The target is a bacterial DUF1579 domain-containing protein.

Target sequence: MNADLQKLGRRLVGRWTTEATHPGLPGAIVTGSSEIEWLEGEHFLIYRSGYDHPDIPDSISIIGDTEGLHMHYFDTRGVHRILKVSVTREGWEMAMDRHSSAGSFASPDAPFSQRMTYTFEDGDRTMSGKAMLSFDDVNWDDDLEITYRRVF

Starting binder: MKTRPEILRDIYHIFLEASQEVVDEFIPEDVSEMDEEEKEEVFEEIEEEAWAEIDERVEEEGYDLEDLEAVLRNFPFKDGFIRILFEARSQ

Computed backbone of the complex, before any changes:
Amino acid sequence: MNADLQKLGRRLVGRWTTEATHPGLPGAIVTGSSEIEWLEGEHFLIYRSGYDHPDIPDSISIIGDTEGLHMHYFDTRGVHRILKVSVTREGWEMAMDRHSSAGSFASPDAPFSQRMTYTFEDGDRTMSGKAMLSFDDVNWDDDLEITYRRVF
Amino acid sequence: MKTRPEILRDIYHIFLEASQEVVDEFIPEDVSEMDEEEKEEVFEEIEEEAWAEIDERVEEEGYDLEDLEAVLRNFPFKDGFIRILFEARSQ
């Protein structure tokens, strides 16, 4: 049983509304929802997300200790990503490197690295996520920003 | 001579910039008064123009359109990006 996963699950489990922005979409806020629950046995978190926009893919992710804490992400486009997960005092982080393992089902030639940092706020009723991406691991560009608000 | 990461980053920014510029340039002043069928027709024309401009700018820099596809393959909003811009401007 991974202790960091247990801590993360205690803070994440529930239903959330989401609002996403992107620097390439000035003036747009994309709304959605996420549901996060334990798979029976509490070895894996199941993280389902969807947006209120038909052209944005729905996704399912599985977070667990698979030789270290990882997220496996799958979406309706058929994209699969594997991200390293780390748990911090204020929240959690995900990282995908642009030279991901060739053993992945998805993007062995990922053209950019991505980092997402989540911070819990307001007694864990709000969670703010900020992503950055980089094509060279030196210059980092702003990417997605997502605010999660707990429903329950 | 640009490195491959520099080329891919340039292409990414071309996609972002051309999308915004085309939507802003071609959206009719009275779009908010249109019904959904009229908006869809306008959107389809704008989307065609946006992709044409993106492709043109990528090629004008001497970059390969296969690299554009590589950049966008994992971009989560790719297929909805231009539509989201259009919808934000058509309110």
């Amino acid at each position: 049983m991974n202790a960091d996963l247990q801590k993360l699950g205690r803070r994440l489990v529930g239903r959330w509304t989401t609002e996403a922005t992107h620097p390439g979409l000035p003036g747009a806020i994309v709304t959605g929802s996420s549901e996060i629950e334990w798979l029976e046995g509490e070895h894996f978190l199941i993280y389902r997300s969807g947006y209120d926009h038909p052209d944005i893919p729905d996704s399912i992710s599985i977070i667990g200790d698979t030789e270290g804490l990882h997220m496996h992400y799958f979406d309706t486009r058929g994209v699969h990503r594997i991200l390293k997960v780390s748990v911090t005092r204020e929240g959690w982080e995900m990282a995908m490197d642009r030279h991901s393992s060739a053993g992945s089902f998805a993007s062995p030639d990922a053209p950019f690295s991505q980092r997402m940092t989540y911070t819990f706020e307001d007694g864990d009723r709000t969670m703010s996520g900020k992503a950055m991406l980089s094509f060279d691991d030196v210059n980092w560009d702003d990417d997605l920003e997502i605010t999660y608000r707990r429903v329950f | 001579m640009k490195t491959r990461p520099e080329i891919l980053r340039d292409i990414y920014h071309i996609f972002l910039e051309a999308s915004q510029e085309v939507v802003d340039e071609f959206i009719p002043e009275d779009v908010s008064e249109m019904d959904e069928e009229e908006k869809e027709e306008v959107f389809e024309e704008i989307e065609e123009e946006a992709w044409a401009e993106i492709d043109e700018r990528v090629e004008e820099e001497g970059y390969d359109l296969e690299d554009l596809e590589a950049v966008l393959r994992n971009f989560p909003f790719k297929d909805g990006f231009i539509r989201i811009l259009f919808e934000a401007r058509s309110q």

All structures and binding outcomes here are computed predictions, with no measurements behind them.

Once A70L/P76I/G80A is introduced, the predicted interaction with the target strengthens. All three original residues only graze the target. Now binder L70 rests on target P111, loop residue I76 meets target Y51, P57 and L144, and A80 in helix 4 fits against target H53, D55 and I56. The added nonpolar surface probably helps, though no single substitution can be credited. This variant becomes the baseline, the best design so far, on which further substitutions are made.

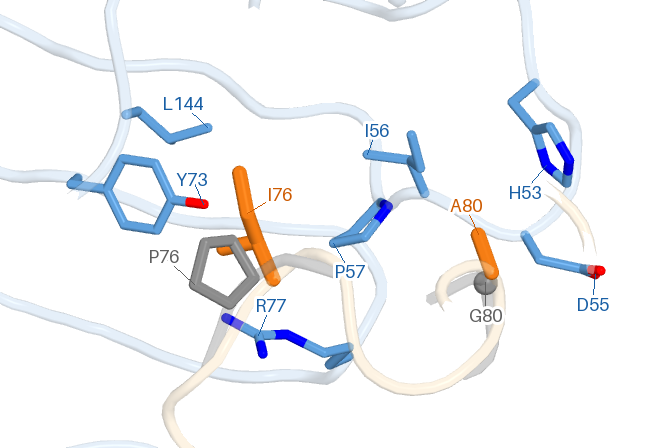
P76I/G80A near target H53, D55, I56, P57 and L144, with old side chains gray, new ones orange and target residues blue. In every panel, a dashed line is a polar contact in that particular model; the text follows the consensus of the predictions, so the two can differ.

With N74R/F75S/A80S, the binder is predicted to rank below the baseline. In helix 3, N74 hydrogen-bonds to target R81 and lies against P111 and F112, whereas arginine makes only glancing contacts. The serines give up packing on target H22 (from position 75) and H53, D55 and I56 (from position 80). Any of these losses could matter.

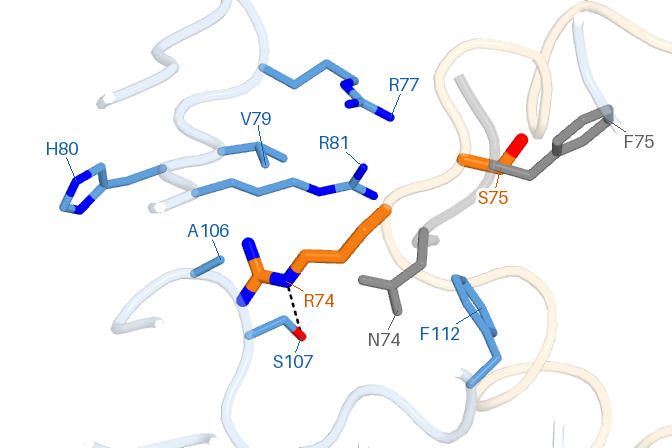
N74R/F75S near target R77, R81, S107 and F112.

If D79P/F81M is engineered into the binder, the target is expected to find it an essentially unchanged partner. Position 79 in helix 4 hardly reaches the target with either residue. Methionine keeps the ring's contacts with target G24 and L25 and adds H22, so a flexible hydrophobic chain seems an adequate replacement. The baseline stays.

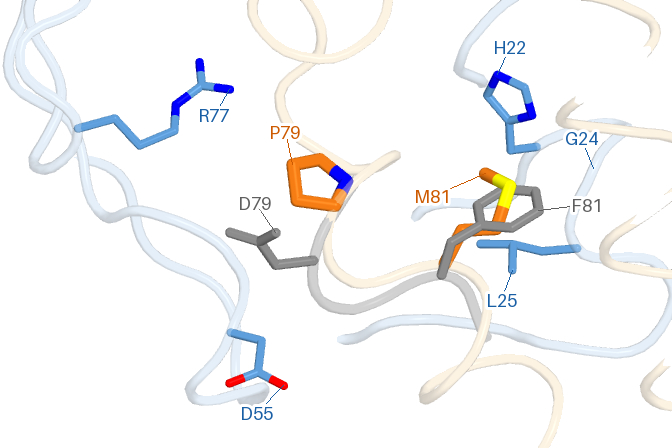
D79P/F81M beside target H22, G24, L25, D55 and R77.

With V71D/L85T in place, predicted binding falls sharply. Binder V71 in helix 3 loses its packing on target F135, and the shorter threonine in helix 4 scarcely reaches target L25. Both substitutions put polar groups where hydrophobic surfaces met, and a charge beside F135 may be especially costly.

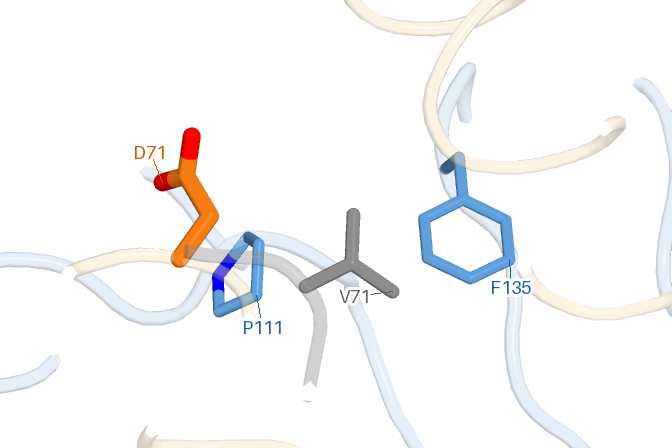
V71D next to target P111 and F135.

Once L65R/L70A/I76A is introduced, the modelled interaction persists much as before, and the baseline is kept. Position 65 has no stable target contact, A70 largely lets go of target P111, and A76 retains only target P57. Large side chains at 70 and 76 thus appear dispensable, which hints that A80 contributes to the earlier gain.

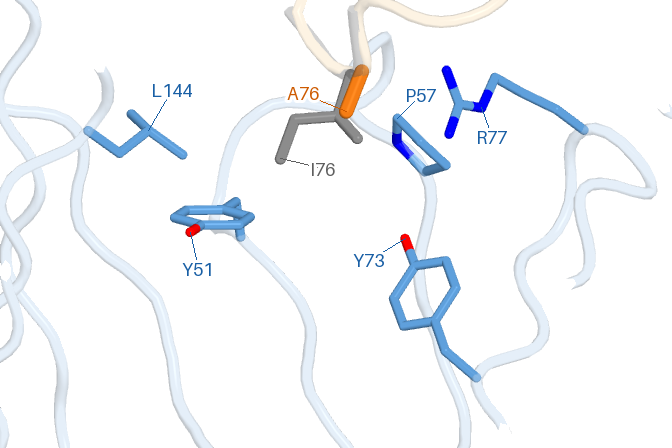
I76A near target Y51, P57 and L144.

With R9T/R83K/L85M, the binder ranks far below the baseline in the predictions. R9 in helix 1 lies on target F135 and forms a salt bridge with D141, and threonine preserves neither interaction. In helix 4, K83 loosens the contact with target H53, while M85 still meets target L25. The binder also shifts, losing hydrogen bonds to target H22 and G24. The loss of R9 is a plausible cause, but is not tested alone.

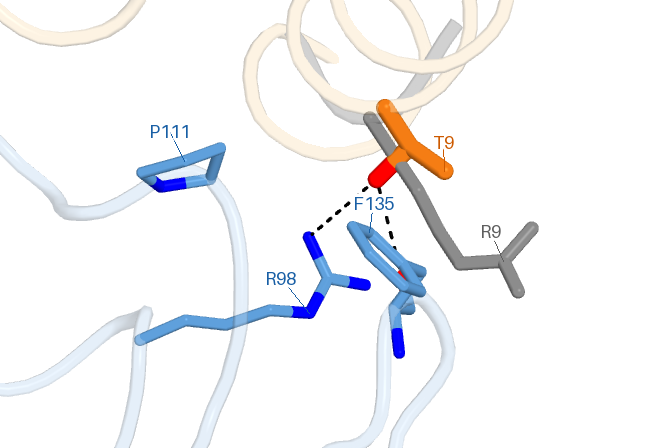
R9T near target R98, P111 and F135, with the old binder laid onto the new pose.

H13R/L70Y/F75S is predicted to leave the target with about as good a partner as the baseline, which stands. Position 13 in helix 1 loses a hydrogen bond to target D141, while Y70 covers target A110 and P111 and bonds to the A110 backbone. S75 again leaves target H22 and bonds through its backbone to target R77. Unless gains mask a cost here, N74R or A80S better explains the earlier decline with F75S.

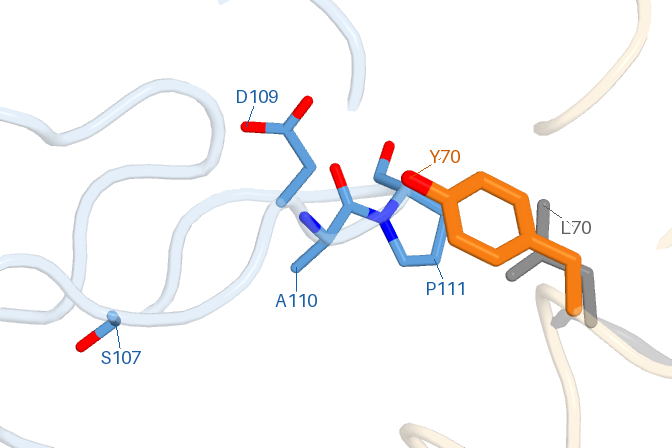
L70Y beside target A110 and P111.

With Q20F/N74R/F77W in place, computed binding falls. Phenylalanine cannot keep the hydrogen bond from Q20 in helix 1 to the target G24 backbone. Binder R74 brings its positive charge close to target R81, formerly a hydrogen-bond partner. In the binder's loop, W77 keeps the contacts of F77 and adds target A20, so the other two substitutions are the likelier causes.

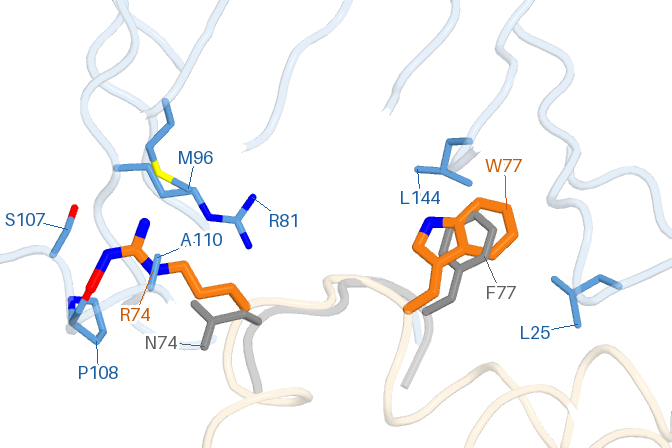
N74R/F77W among target L25, R81, M96, A110 and L144.

Once R9N/Y12N is introduced, the predicted interaction weakens greatly. Both helix 1 asparagines still touch target F135. However, the salt bridge from R9 to target D141 disappears, as do the hydrogen bond from Y12 to target H22 and its packing on L133. Touching F135 seems insufficient without the reach to engage its neighbors.

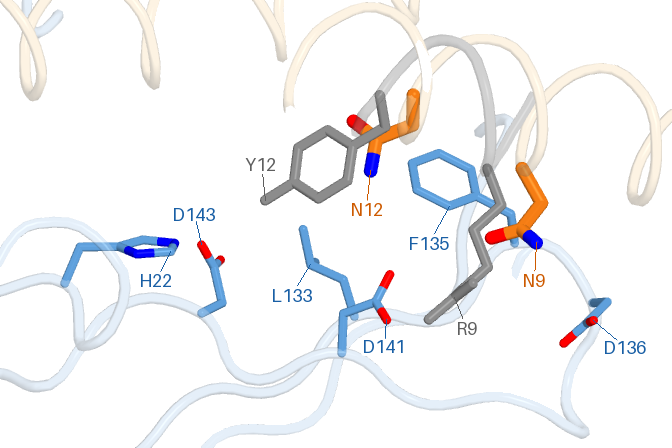
R9N/Y12N near target H22, L133, F135 and D141.

With L16K/F77S/L85I, the binder is expected to rank below the baseline. Binder F77 occupies a hydrophobic pocket formed by target L25, V30, Y51, I56 and L144, where serine makes no lasting contact. K16 in helix 1 largely leaves target H22, while I85 stays on target L25. The vacated pocket probably contributes to the decline.

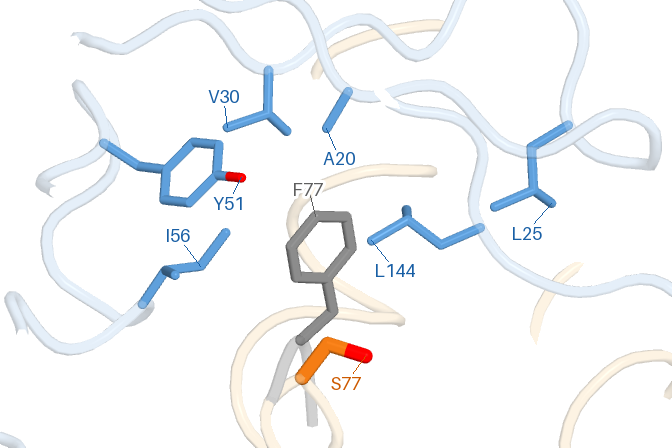
F77S amid target L25, V30, Y51, I56 and L144.

If I76R/F77L/A80H is engineered in, the target is predicted to find the binder a looser partner. R76 gains hydrogen bonds to target P57, Y73 and R77, and binder H80 bonds to the target D55 backbone. Yet L77 reaches only target I56 in the pocket. The new polar contacts apparently cannot repay the lost hydrophobic packing.

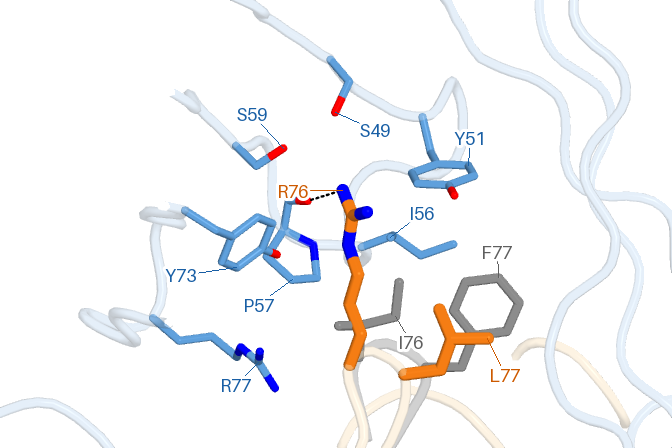
I76R/F77L near target Y51, I56, P57, Y73 and R77.

With Y12Q/L16E/F77E in place, modelled binding falls. Q12 keeps target F135 but loses H22 and L133, and E16 moves from target H22 to G24. E77 finds no steady partner, as might be expected of a charged group offered a nonpolar pocket.

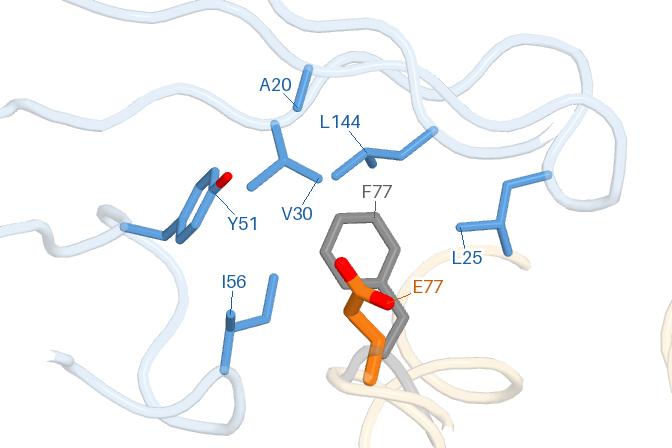
F77E amid target L25, V30, Y51, I56 and L144.

Once L8K/A88N is introduced, the predicted interaction is little altered, and neither substitution is kept. K8 in helix 1 still lies on target F135, presumably through the hydrocarbon part of its side chain. N88 in helix 4 meets target A28 and bonds to the P26 backbone, but binder R89 loses its own bond there, so the changes may cancel.

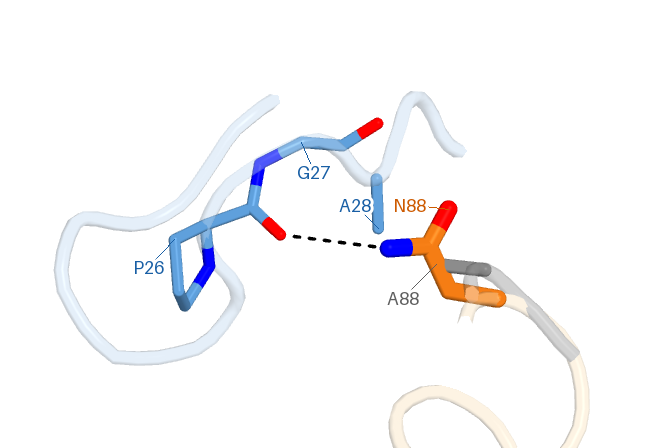
A88N beside target P26, G27 and A28.

With D64S/A88T, the binder is predicted to rank above the baseline. Loop position 64 has no stable target contact before or after. A88 only brushes target G27 and A28, whereas the larger threonine settles against G27. Nearby, binder R83 gains a salt bridge to target D55, and E87 a hydrogen bond to target H53. Both also appear in variants that do not improve, so the G27 contact is the more distinctive change, although an indirect effect of S64 remains possible. This variant becomes the baseline.

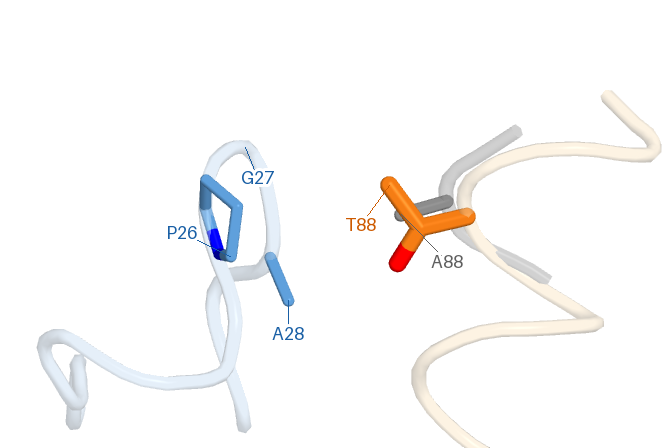
A88T beside target P26, G27 and A28.

If L72V/R73N/F75L is built into this new baseline, the target is expected to find it a similar partner. Position 72 in helix 3 stays out of steady contact, and N73 gives up target P108 and a backbone hydrogen bond to target R77. L75 trades target H22 for F112 while keeping its own backbone bond to R77. This stretch seems tolerant, but the variant is not adopted.

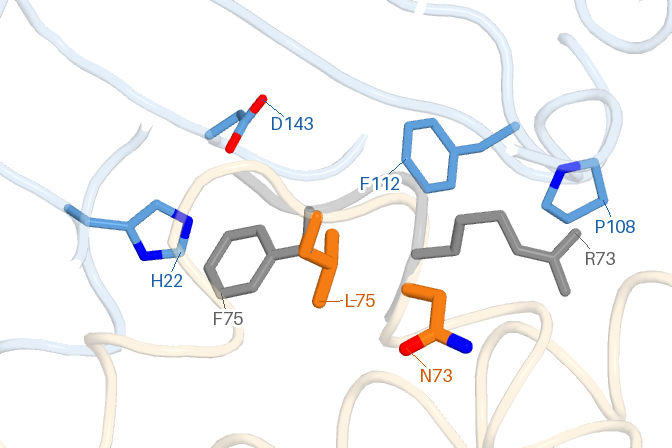
R73N/F75L near target H22, P108 and F112.

With P5V/Y12Q in place, predicted binding falls steeply. V5 in helix 1 keeps proline's contacts with target F135 and D136, whereas Q12 again loses target H22 and L133. Binder V71 also comes off F135. Every variant that replaces Y12 fares worse, which suggests that the tyrosine matters, though the contacts do not clearly explain why this drop exceeds the earlier one with Y12Q.

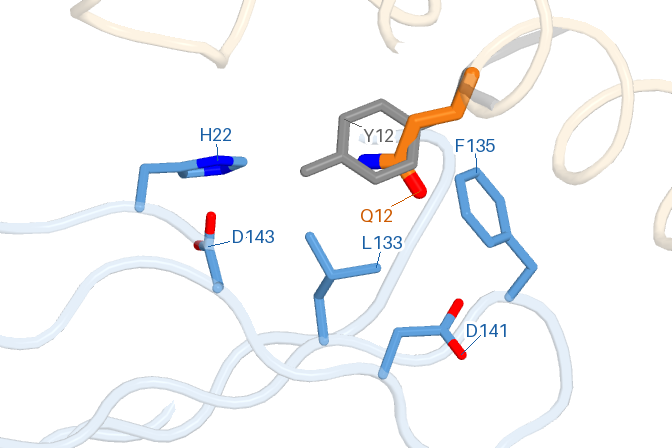
Y12Q near target H22, L133 and F135.

Once E56R/F75L is introduced, the computed interaction holds about steady, leaving the baseline in place. Binder position 56 in helix 2 makes no lasting target contact with either charge. L75 again exchanges target H22 for F112 and retains the backbone bond to target R77, which needs no aromatic ring.

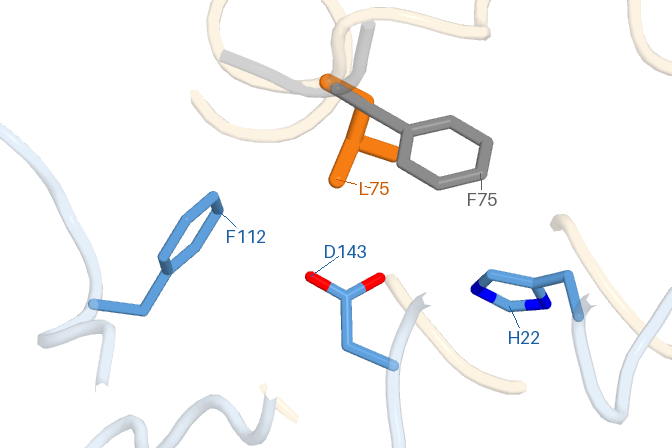
F75L near target H22, F112 and D143.

With F43Y/F75L, the binder is predicted to rank alongside the baseline and does not replace it. Position 43 in helix 2 has no steady target contact with or without the hydroxyl, and L75 makes the same exchange of target H22 for F112. Leucine and phenylalanine appear about equally suitable here.

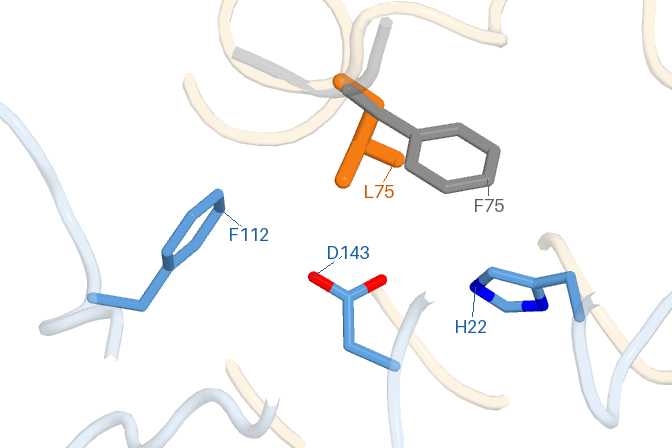
F75L beside target H22, F112 and D143.

The best design overall carries D64S/A70L/P76I/G80A/A88T. It is predicted to bind better than the starting binder, and its interface is modelled with confidence.

Final binder: MKTRPEILRDIYHIFLEASQEVVDEFIPEDVSEMDEEEKEEVFEEIEEEAWAEIDERVEEEGYSLEDLELVLRNFIFKDAFIRILFETRSQ

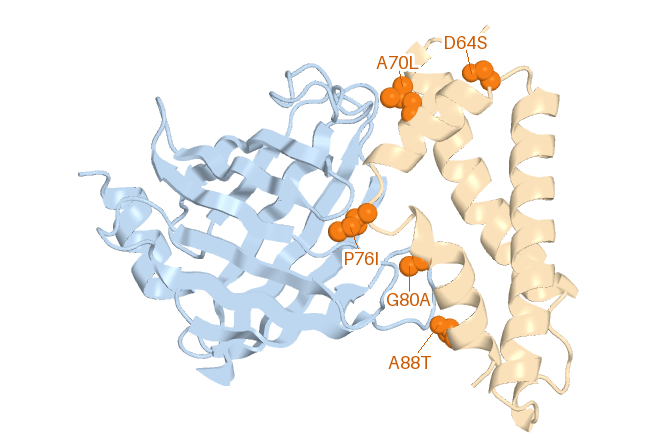
The final complex, with the target pale blue, the binder pale orange and side chains that differ from the start as orange spheres.

The predictions favor a binder that covers two hydrophobic areas and makes polar bonds at their edges, though each position's role is inferred from combined substitutions. Around target F135, they favor binder R9 reaching target D141, Y12 spanning target H22 and L133, and a nonpolar residue at 71. In the pocket lined by target L25, V30, Y51, I56 and L144, they favor an aromatic ring at binder position 77, with hydrophobic residues at 81 and 85 also covering L25.

At the edges, the favored binder has Q20 bonding to the target G24 backbone, neutral N74 beside target R81, alanine at 80 and threonine at 88. Binder positions 70, 75 and 76 allow more variety. The predictions argue against shortening R9 or Y12, putting polar residues at 71 and 85, replacing the ring at 77 with a smaller or charged side chain, and placing arginine at 74.